The target is a bacterial GDP-mannose pyrophosphatase.

Target sequence: MIRNIYNGRVVTLNIETVQLPNGVTVDLETIRHPGAAAVVPVKDDGTVVLIRQFRHAAGGFIYEIPAGKLNPGEDPLHCASRELEEEVGYRAASFVLLTSIFTAPGFADEVIHIYQATGLTKGRQQLDRDEVLEVVEMPLAEAVRKIAEGTIRDAKTIVGVQAAYLRGIAR

Starting binder sequence: GEEKKIDYPNGNTAYYRLREKDGWIFIKVRLVTKDGKIKYGNAILPKEEEELVPSIVEIVVKTLEKSN

Co-folded model of the target and the binder:
């Protein structure tokens, strides 16, 4: 049984009555999310393109890879390409799916599809009115150090940056 | 879409398919290396740039050959 509590622009909050695999029936607070795509943009010289974006829920500006919510029916690859250009002003010739992650499966079904993008060329940045961010470029190894230091704390960014870094050292 | 095949002198083989949606061309590339490894890559471009598909496929293949 599903009881809808709130239906917003981004999230839908339900109370979902389910029988667990062990036979127990519970009411779960469940957030339904349309999903997202994210991109680790890597230049030929090993520079990664990040953003510092204001996130109210995080209490300020945090480092992130470019990312955005899927529109209805939108292919994750199209979303990745679109958000890359809109947020950081690059197009990319090649995308490799690194992984797809659940962000908070204890209460939400959000999945983020994370790509690495290469062959970057200049495109047109176009931020929405409610997006507050700046583009920050750094060596990929520096981004990895910032993860280890706790300066980069965004989950999709940690996963994507480290996955991209590991692909490079395996060459 | 119909799968296309490219055999390379180094023994690698690439297969790719095109899919068109909402004015965009999606390219899915499967690279089979000489030693049997399979790697996947993707590209997307506007329909009006369709003439670039062969060169974009080569960029994707080159990228896959350089990665893990």
């Amino acid at each position: 049984m599903i009881r809808n509590i709130y239906n917003g622009r981004v999230v839908t909050l339900n109370i979902e009555t389910v029988q667990l695999p062990n036979g127990v029936t519970v009411d779960l607070e469940t957030i339904r999310h349309p999903g997202a795509a994210a991109v680790v943009p890597v230049k030929d010289d090993g520079t990664v393109v990040l953003i510092r974006q204001f996130r109210h829920a995080a209490g300020g500006f945090i480092y992130e890879i470019p990312a955005g919510k899927l529109n209805p029916g939108e292919d994750p690859l199209h979303c990745a390409s679109r958000e890359l250009e809109e947020e950081v002003g690059y197009r990319a010739a090649s995308f490799v799916l690194l992984t797809s992650i659940f962000t908070a499966p204890g209460f939400a079904d959000e999945v983020i599809h994370i790509y690495q993008a290469t062959g970057l060329t200049k495109g047109r940045q176009q931020l929405d009115r409610d997006e507050v961010l700046e583009v920050v470029e750094m060596p990929l190894a520096e981004a990895v150090r910032k993860i280890a230091e706790g300066t980069i704390r965004d989950a999709k960014t940690i996963v994507g940056v480290q996955a991209a870094y590991l692909r490079g050292i395996a060459r | 879409g119909e799968e296309k095949k490219i055999d390379y002198p180094n023994g690698n083989t690439a297969y790719y398919r095109l899919r068109e949606k909402d004015g965009w061309i999606f390219i899915k590339v499967r690279l089979v290396t000489k030693d049997g490894k399979i790697k996947y890559g993707n590209a997307i471009l506007p329909k009006e740039e369709e003439e670039l598909v062969p060169s974009i496929v080569e960029i994707v293949v080159k990228t896959l050959e350089k990665s893990n």

All structures and outcomes here are computed from models of the binding interface, not measured.

The first mutant makes two edits to the starting binder, our initial template: F to M at position 26 and G to Y at position 41. The pair is predicted to be severely damaging. In the template, F26 on the third strand lies against target D75, L77 and H78, while G41 on the fourth strand just grazes target F95 and V96. The mutant cannot be placed reliably on the target. A tyrosine may not fit where glycine sat, but the loss of the ring at position 26 could also contribute.

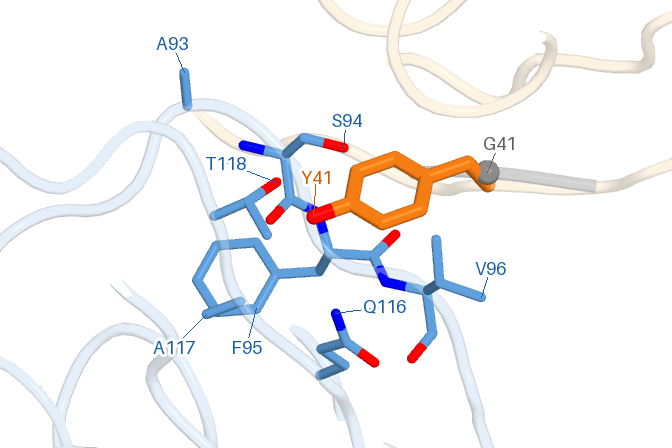
G to Y at binder position 41, overlaid on the template's pose near target F95 and V96, with the old side chain gray, the new one orange and target residues blue. In every panel, a dashed line is a polar contact in that particular model; the text counts only contacts that most of the models share.

Next come I to H at position 44 and N to L at position 68, which together are also predicted to be highly damaging. Binder I44 rests on L77 and H78 of a target helix, and N68, the binder's last residue, leans on target A170. No dependable bound arrangement emerges after the edits. A polar histidine may be a poor partner for the target's leucine, although this mutant cannot separate the two changes.

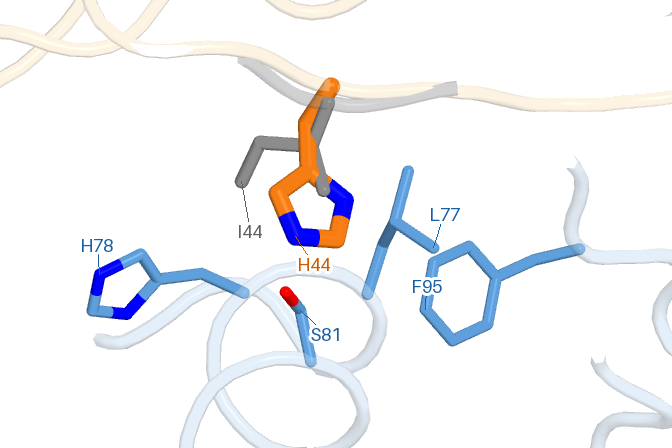
I to H at binder position 44, overlaid on the template's pose beside target L77, H78, S81 and F95.

Changing I to N at position 56 is predicted to be tolerated, with no real gain or loss. This residue on the binder's helix only brushes target A93, whether it is hydrophobic or polar, so there is probably little contact to lose. The template stays as it is.

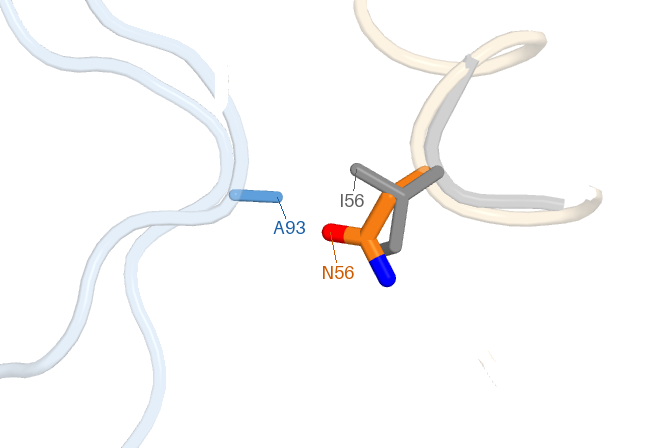
I to N at binder position 56, with target A93.

The edit S to M at position 67 is predicted to be strongly advantageous. In the binder's C-terminal tail, serine makes a hydrogen bond to target R167. Methionine gives up that bond and instead settles against both V96 and R167 of the target. The likely benefit is that a long, flexible, nonpolar side chain can reach the valine while also lying along the arginine, which has a hydrocarbon stem despite its charged tip. This mutant becomes the template.

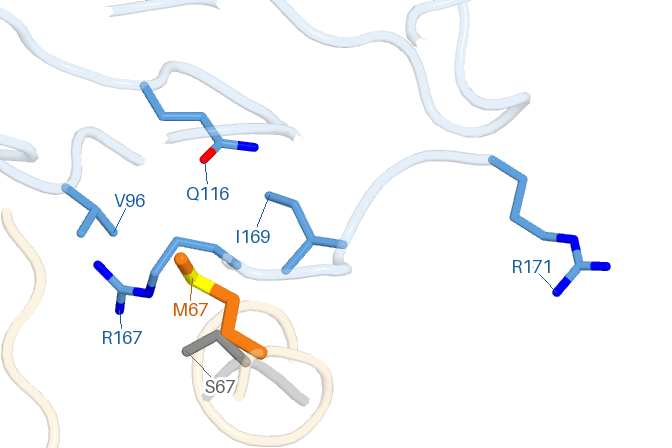
S to M at binder position 67, among target V96, Q116, R167 and I169.

With M67 in place, the next mutant combines A to T at position 43 with T to N at position 63. The prediction is that this is very damaging. Binder A43 sits lightly against target L77 and A93, and T63, on the binder's helix, both contacts target T118 and hydrogen bonds to it. The mutant has no trustworthy placement, so its contacts cannot be read. A branched threonine might crowd position 43, or asparagine might fail to reproduce the fit at position 63. Neither edit is kept.

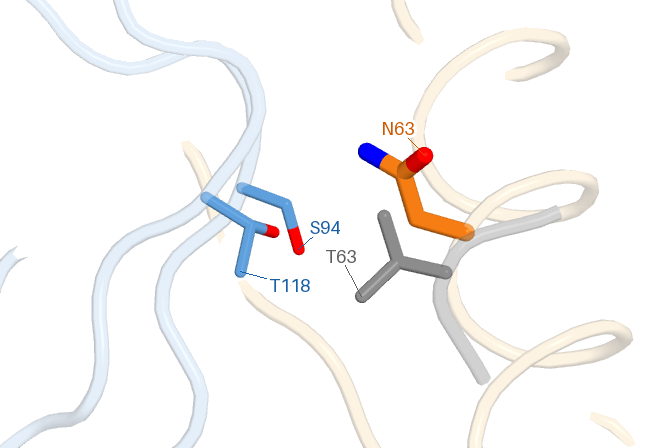
T to N at binder position 63, near target S94 and T118.

Pairing W to A at position 24 with N to E at position 68 is predicted to be damaging. Binder W24 covers target H78 and hydrogen bonds to it, whereas alanine scarcely reaches it. In the current template, N68 lies against target R167 and forms hydrogen bonds to it through its own backbone; glutamate keeps only a glancing contact. The interface thins at two separate places, and either loss could account for the result.

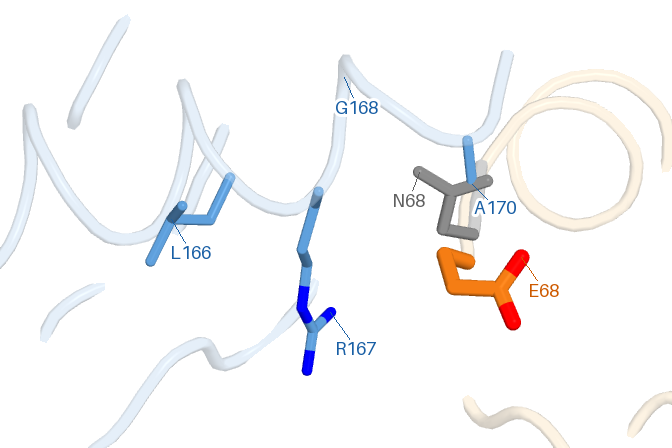
N to E at binder position 68, alongside target L166, R167, G168 and A170.

A single edit follows, M to Q at position 67, and it is predicted to be damaging. Where methionine sits snugly on target V96 and R167, glutamine merely skims V96, Q116 and R167. The two side chains are similar in length, which makes this a useful comparison: reach alone seems insufficient, and methionine's nonpolar end probably suits the valine better than an amide does. The template keeps M67.

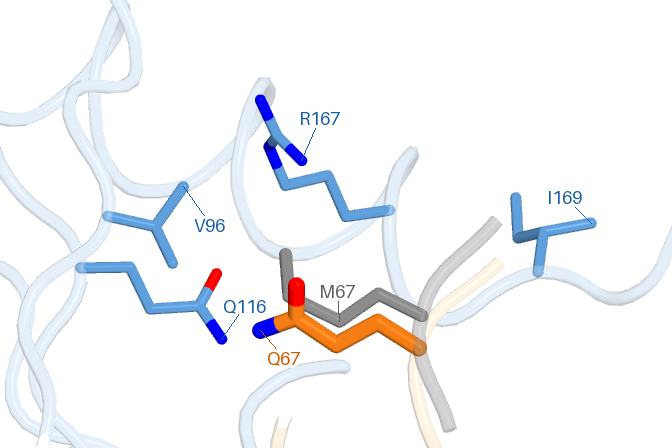
M to Q at binder position 67, with target V96, Q116, R167 and I169.

On its own, G to L at position 41 is predicted to be severely damaging. The binder's glycine makes only faint contact with target F95 and V96, yet with leucine there the model finds no convincing complex. A residue with little contact can still matter. Glycine's lack of a side chain may let the binder's fourth strand approach the target strand closely, a reading that also fits the earlier mutant with tyrosine here.

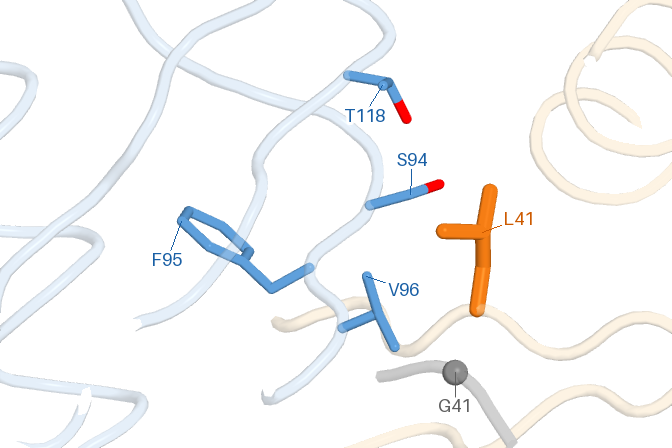
G to L at binder position 41, near target S94, F95, V96 and T118.

Another mutant carries G to I at position 41 and I to T at position 44, a combination predicted to be heavily damaging. It replaces the glycine beside target F95 and V96, and puts a smaller, more polar residue where isoleucine met target L77 and H78. Its bound position is uncertain. Crowding at position 41 would agree with the leucine result and might be enough by itself, so we learn little about threonine at position 44.

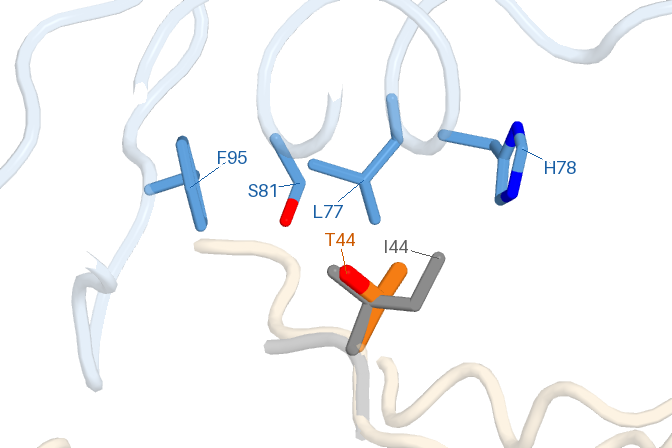
I to T at binder position 44, superimposed on the template's pose with target L77, H78, S81 and F95.

Now consider F to Y at position 26 together with N to E at position 42. These edits are predicted to be advantageous. Tyrosine preserves the aromatic ring against target D75, L77 and H78. Glutamate retains the contact with target L77 and the backbone-to-backbone hydrogen bond with target F95, but loses asparagine's packing and additional hydrogen bond there. These contacts do not explain the gain, and neither edit can claim it alone. Both enter the template.

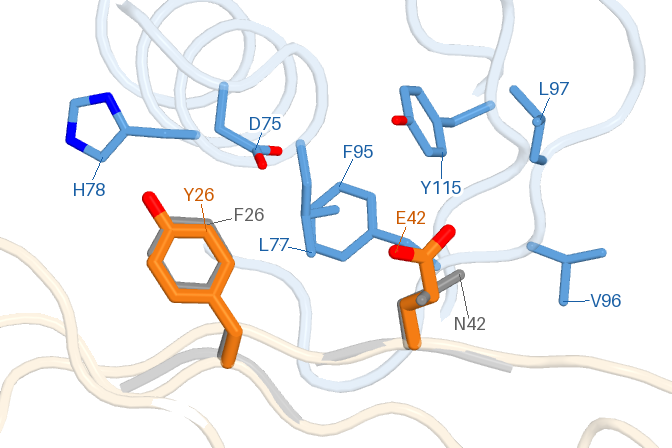
F to Y at binder position 26 and N to E at position 42, with target D75, L77, H78 and F95.

For E to Q at position 49, the predicted effect is highly damaging. E49, in a binder loop, forms a salt bridge with target R91. Glutamine has nearly the same shape but no charge, and the mutant lacks a well-defined place on the target. Loss of the charge pair is a tempting explanation, but one substitution cannot establish that the bridge is required.

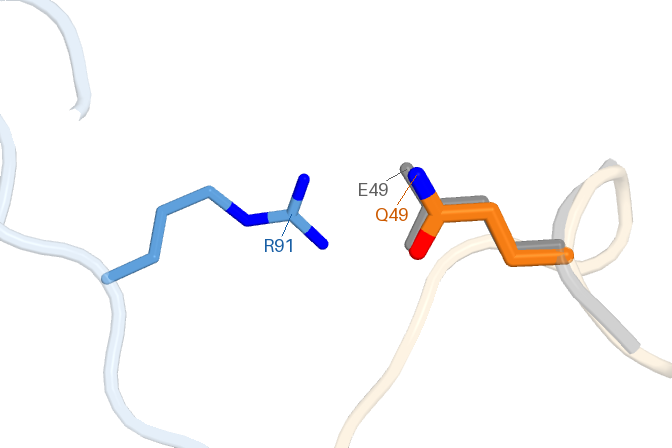
E to Q at binder position 49, overlaid on the template's pose beside target R91.

Combining E to P at position 42 with E to Q at position 49 is likewise predicted to be very damaging. The template's backbone hydrogen bond to target F95 and its salt bridge to target R91 belong to these two positions, and no reliable complex is obtained once they change. Proline has no backbone NH to donate and generally fits strands poorly. However, the glutamine edit is already severely damaging alone, so the cost of proline remains unknown.

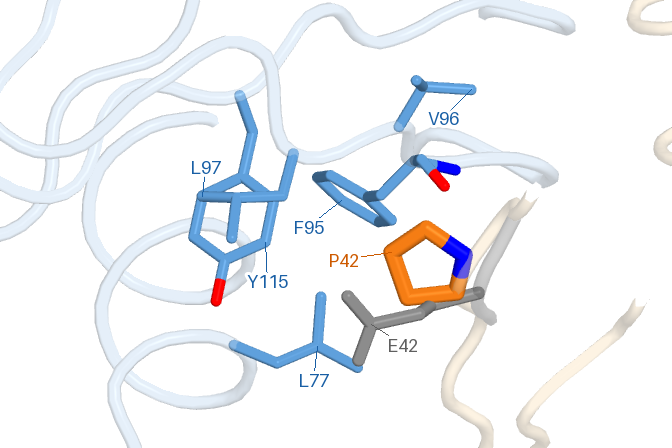
E to P at binder position 42, superimposed on the template's pose near target L77, F95, V96 and L97.

The next pair is E to K at position 49 and I to T at position 56. It is predicted to be tolerated, leaving the mutant about level with the template. Lysine loses the salt bridge to target R91 and finds no lasting partner, while threonine only grazes target A93, on which isoleucine rests in this template. The bridge therefore appears dispensable in at least this setting. The contacts do not reveal why this mutant fares so much better than the one with glutamine. The template is unchanged.

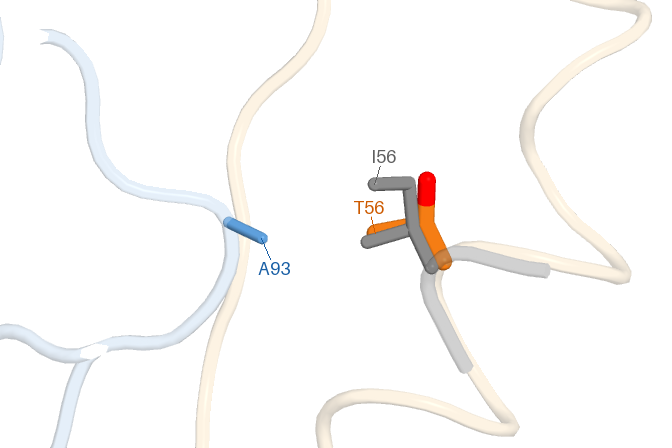
I to T at binder position 56, next to target A93.

A charge reversal on the binder's second strand, K to E at position 21, is predicted to be tolerated as well. Lysine donates a hydrogen bond to the backbone of G73 in a target loop, and glutamate makes no persistent contact with the target. Since the outcome hardly moves, that bond probably contributes little. K21 stays in the template.

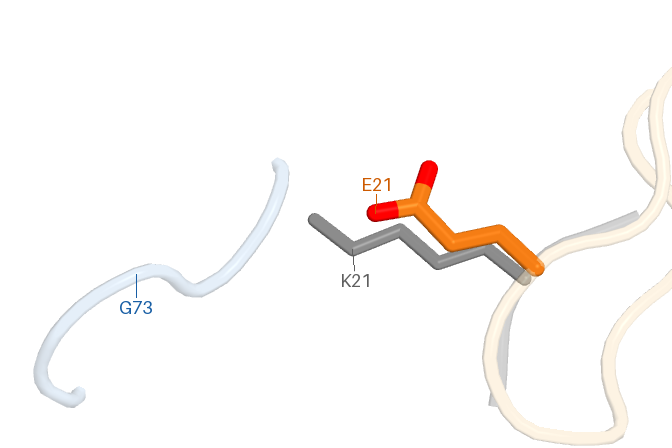
K to E at binder position 21, with target G73.

Taken together, A to S at position 43 and I to N at position 56 are predicted to be strongly advantageous. Alanine only brushes target L77, A93 and F95, but serine adds a small hydroxyl that hydrogen bonds to the backbone of A93. Asparagine lies against that same target residue, as isoleucine did. Farther away, binder N68 gains a hydrogen bond from its backbone to target R167. Because the asparagine edit made little difference on the starting binder, serine is the more plausible source of the gain, though it is never tested alone and the two may cooperate. Both are carried forward.

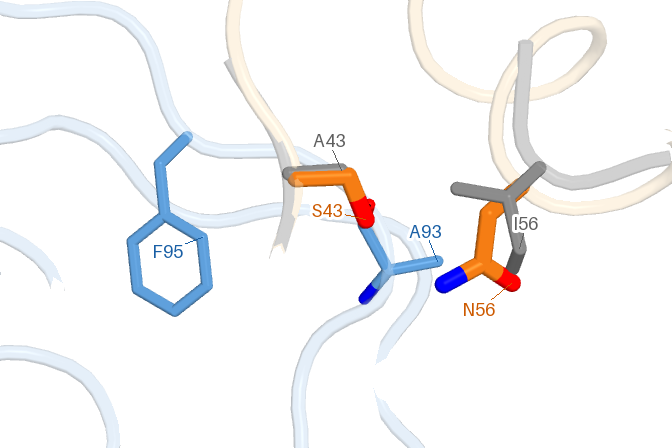
A to S at binder position 43 and I to N at position 56, with target A93 and F95.

On this new template, E to Q at position 42 is predicted to be tolerated, with essentially no change. Both residues lie against target L77 and keep the main-chain hydrogen bond to target F95. Neither interaction needs a negative charge, which may be why removing it matters so little. The template retains E42.

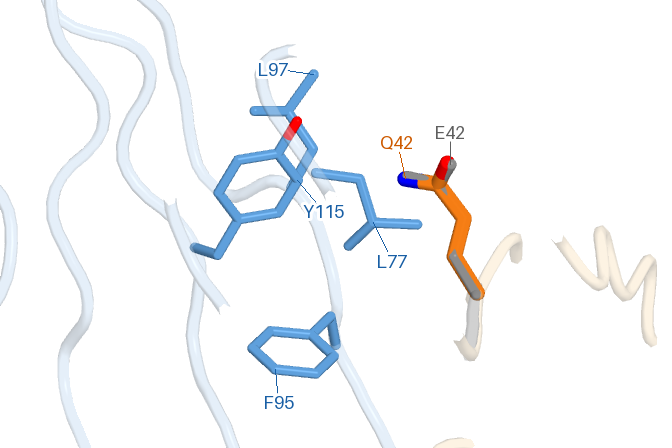
E to Q at binder position 42, among target L77, F95, L97 and Y115.

A mutant with E to Q at position 49 and M to V at position 67 is predicted to be severely damaging. The salt bridge to target R91 dwindles to a slight touch. Valine still meets target R167 but no longer packs against V96, presumably because it is too short. Binder N68 also loses its hydrogen bond to the backbone of target L166 and its packing against R167. Given the earlier result for glutamine alone, valine's share of the damage cannot be determined. Neither edit is adopted.

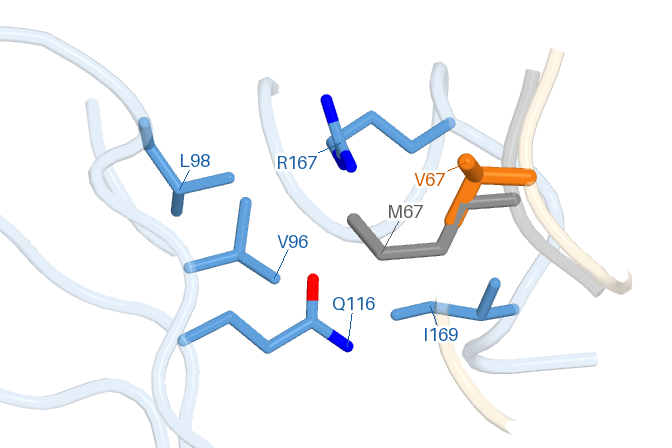
M to V at binder position 67, near target V96, L98, Q116 and R167.

The best design overall is thus the template carrying F to Y at position 26, N to E at position 42, A to S at position 43, I to N at position 56 and S to M at position 67. Its interface is modelled with confidence, and the combined edits are predicted to be strongly advantageous relative to the start.

Final binder sequence: GEEKKIDYPNGNTAYYRLREKDGWIYIKVRLVTKDGKIKYGESILPKEEEELVPSNVEIVVKTLEKMN

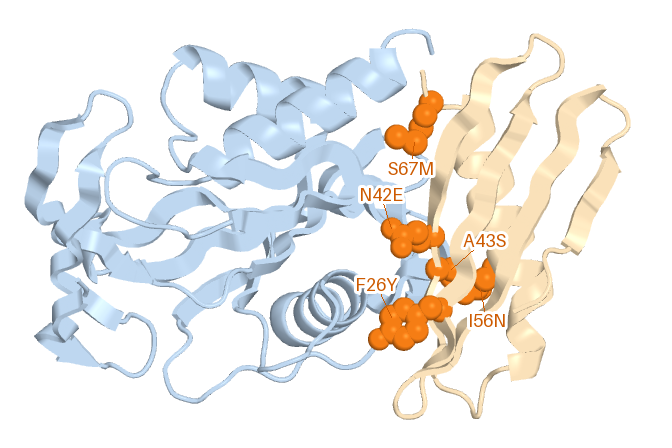
The whole final complex, with the target pale blue, the binder pale orange and the side chains that differ from the start as orange spheres.

Against this target, the predictions favor a binder whose fourth strand lies close to the target strand running from A93 to V96. That means glycine at binder position 41, a residue at 42 that preserves the backbone bond to target F95, and a small side chain at 43. Glutamate and glutamine serve about equally at 42. The best design has serine at 43, bonded to the backbone of target A93, together with asparagine at 56. In the tail, the clearest single preference is for long, nonpolar methionine at 67, spanning target V96 and R167, with binder N68 hydrogen bonding beside it.

The favored design also covers the target's D75, L77 and H78 patch with aromatic residues at binder positions 24 and 26 and hydrophobic isoleucine at 44, and pairs binder T63 with target T118. These positions change only in double mutants, so their individual weights are uncertain. The salt bridge from binder R19 to target D75 and the packing of binder I59 and V60 on target A93 and S94 go untested, while positions 21 and 56 appear to accept some variation.

The predictions argue against bulky residues at binder position 41 and against serine or glutamine at 67. They also disfavor glutamine at 49, where glutamate facing target R91 remains the best-supported choice, even though a mutant with lysine there manages without the salt bridge.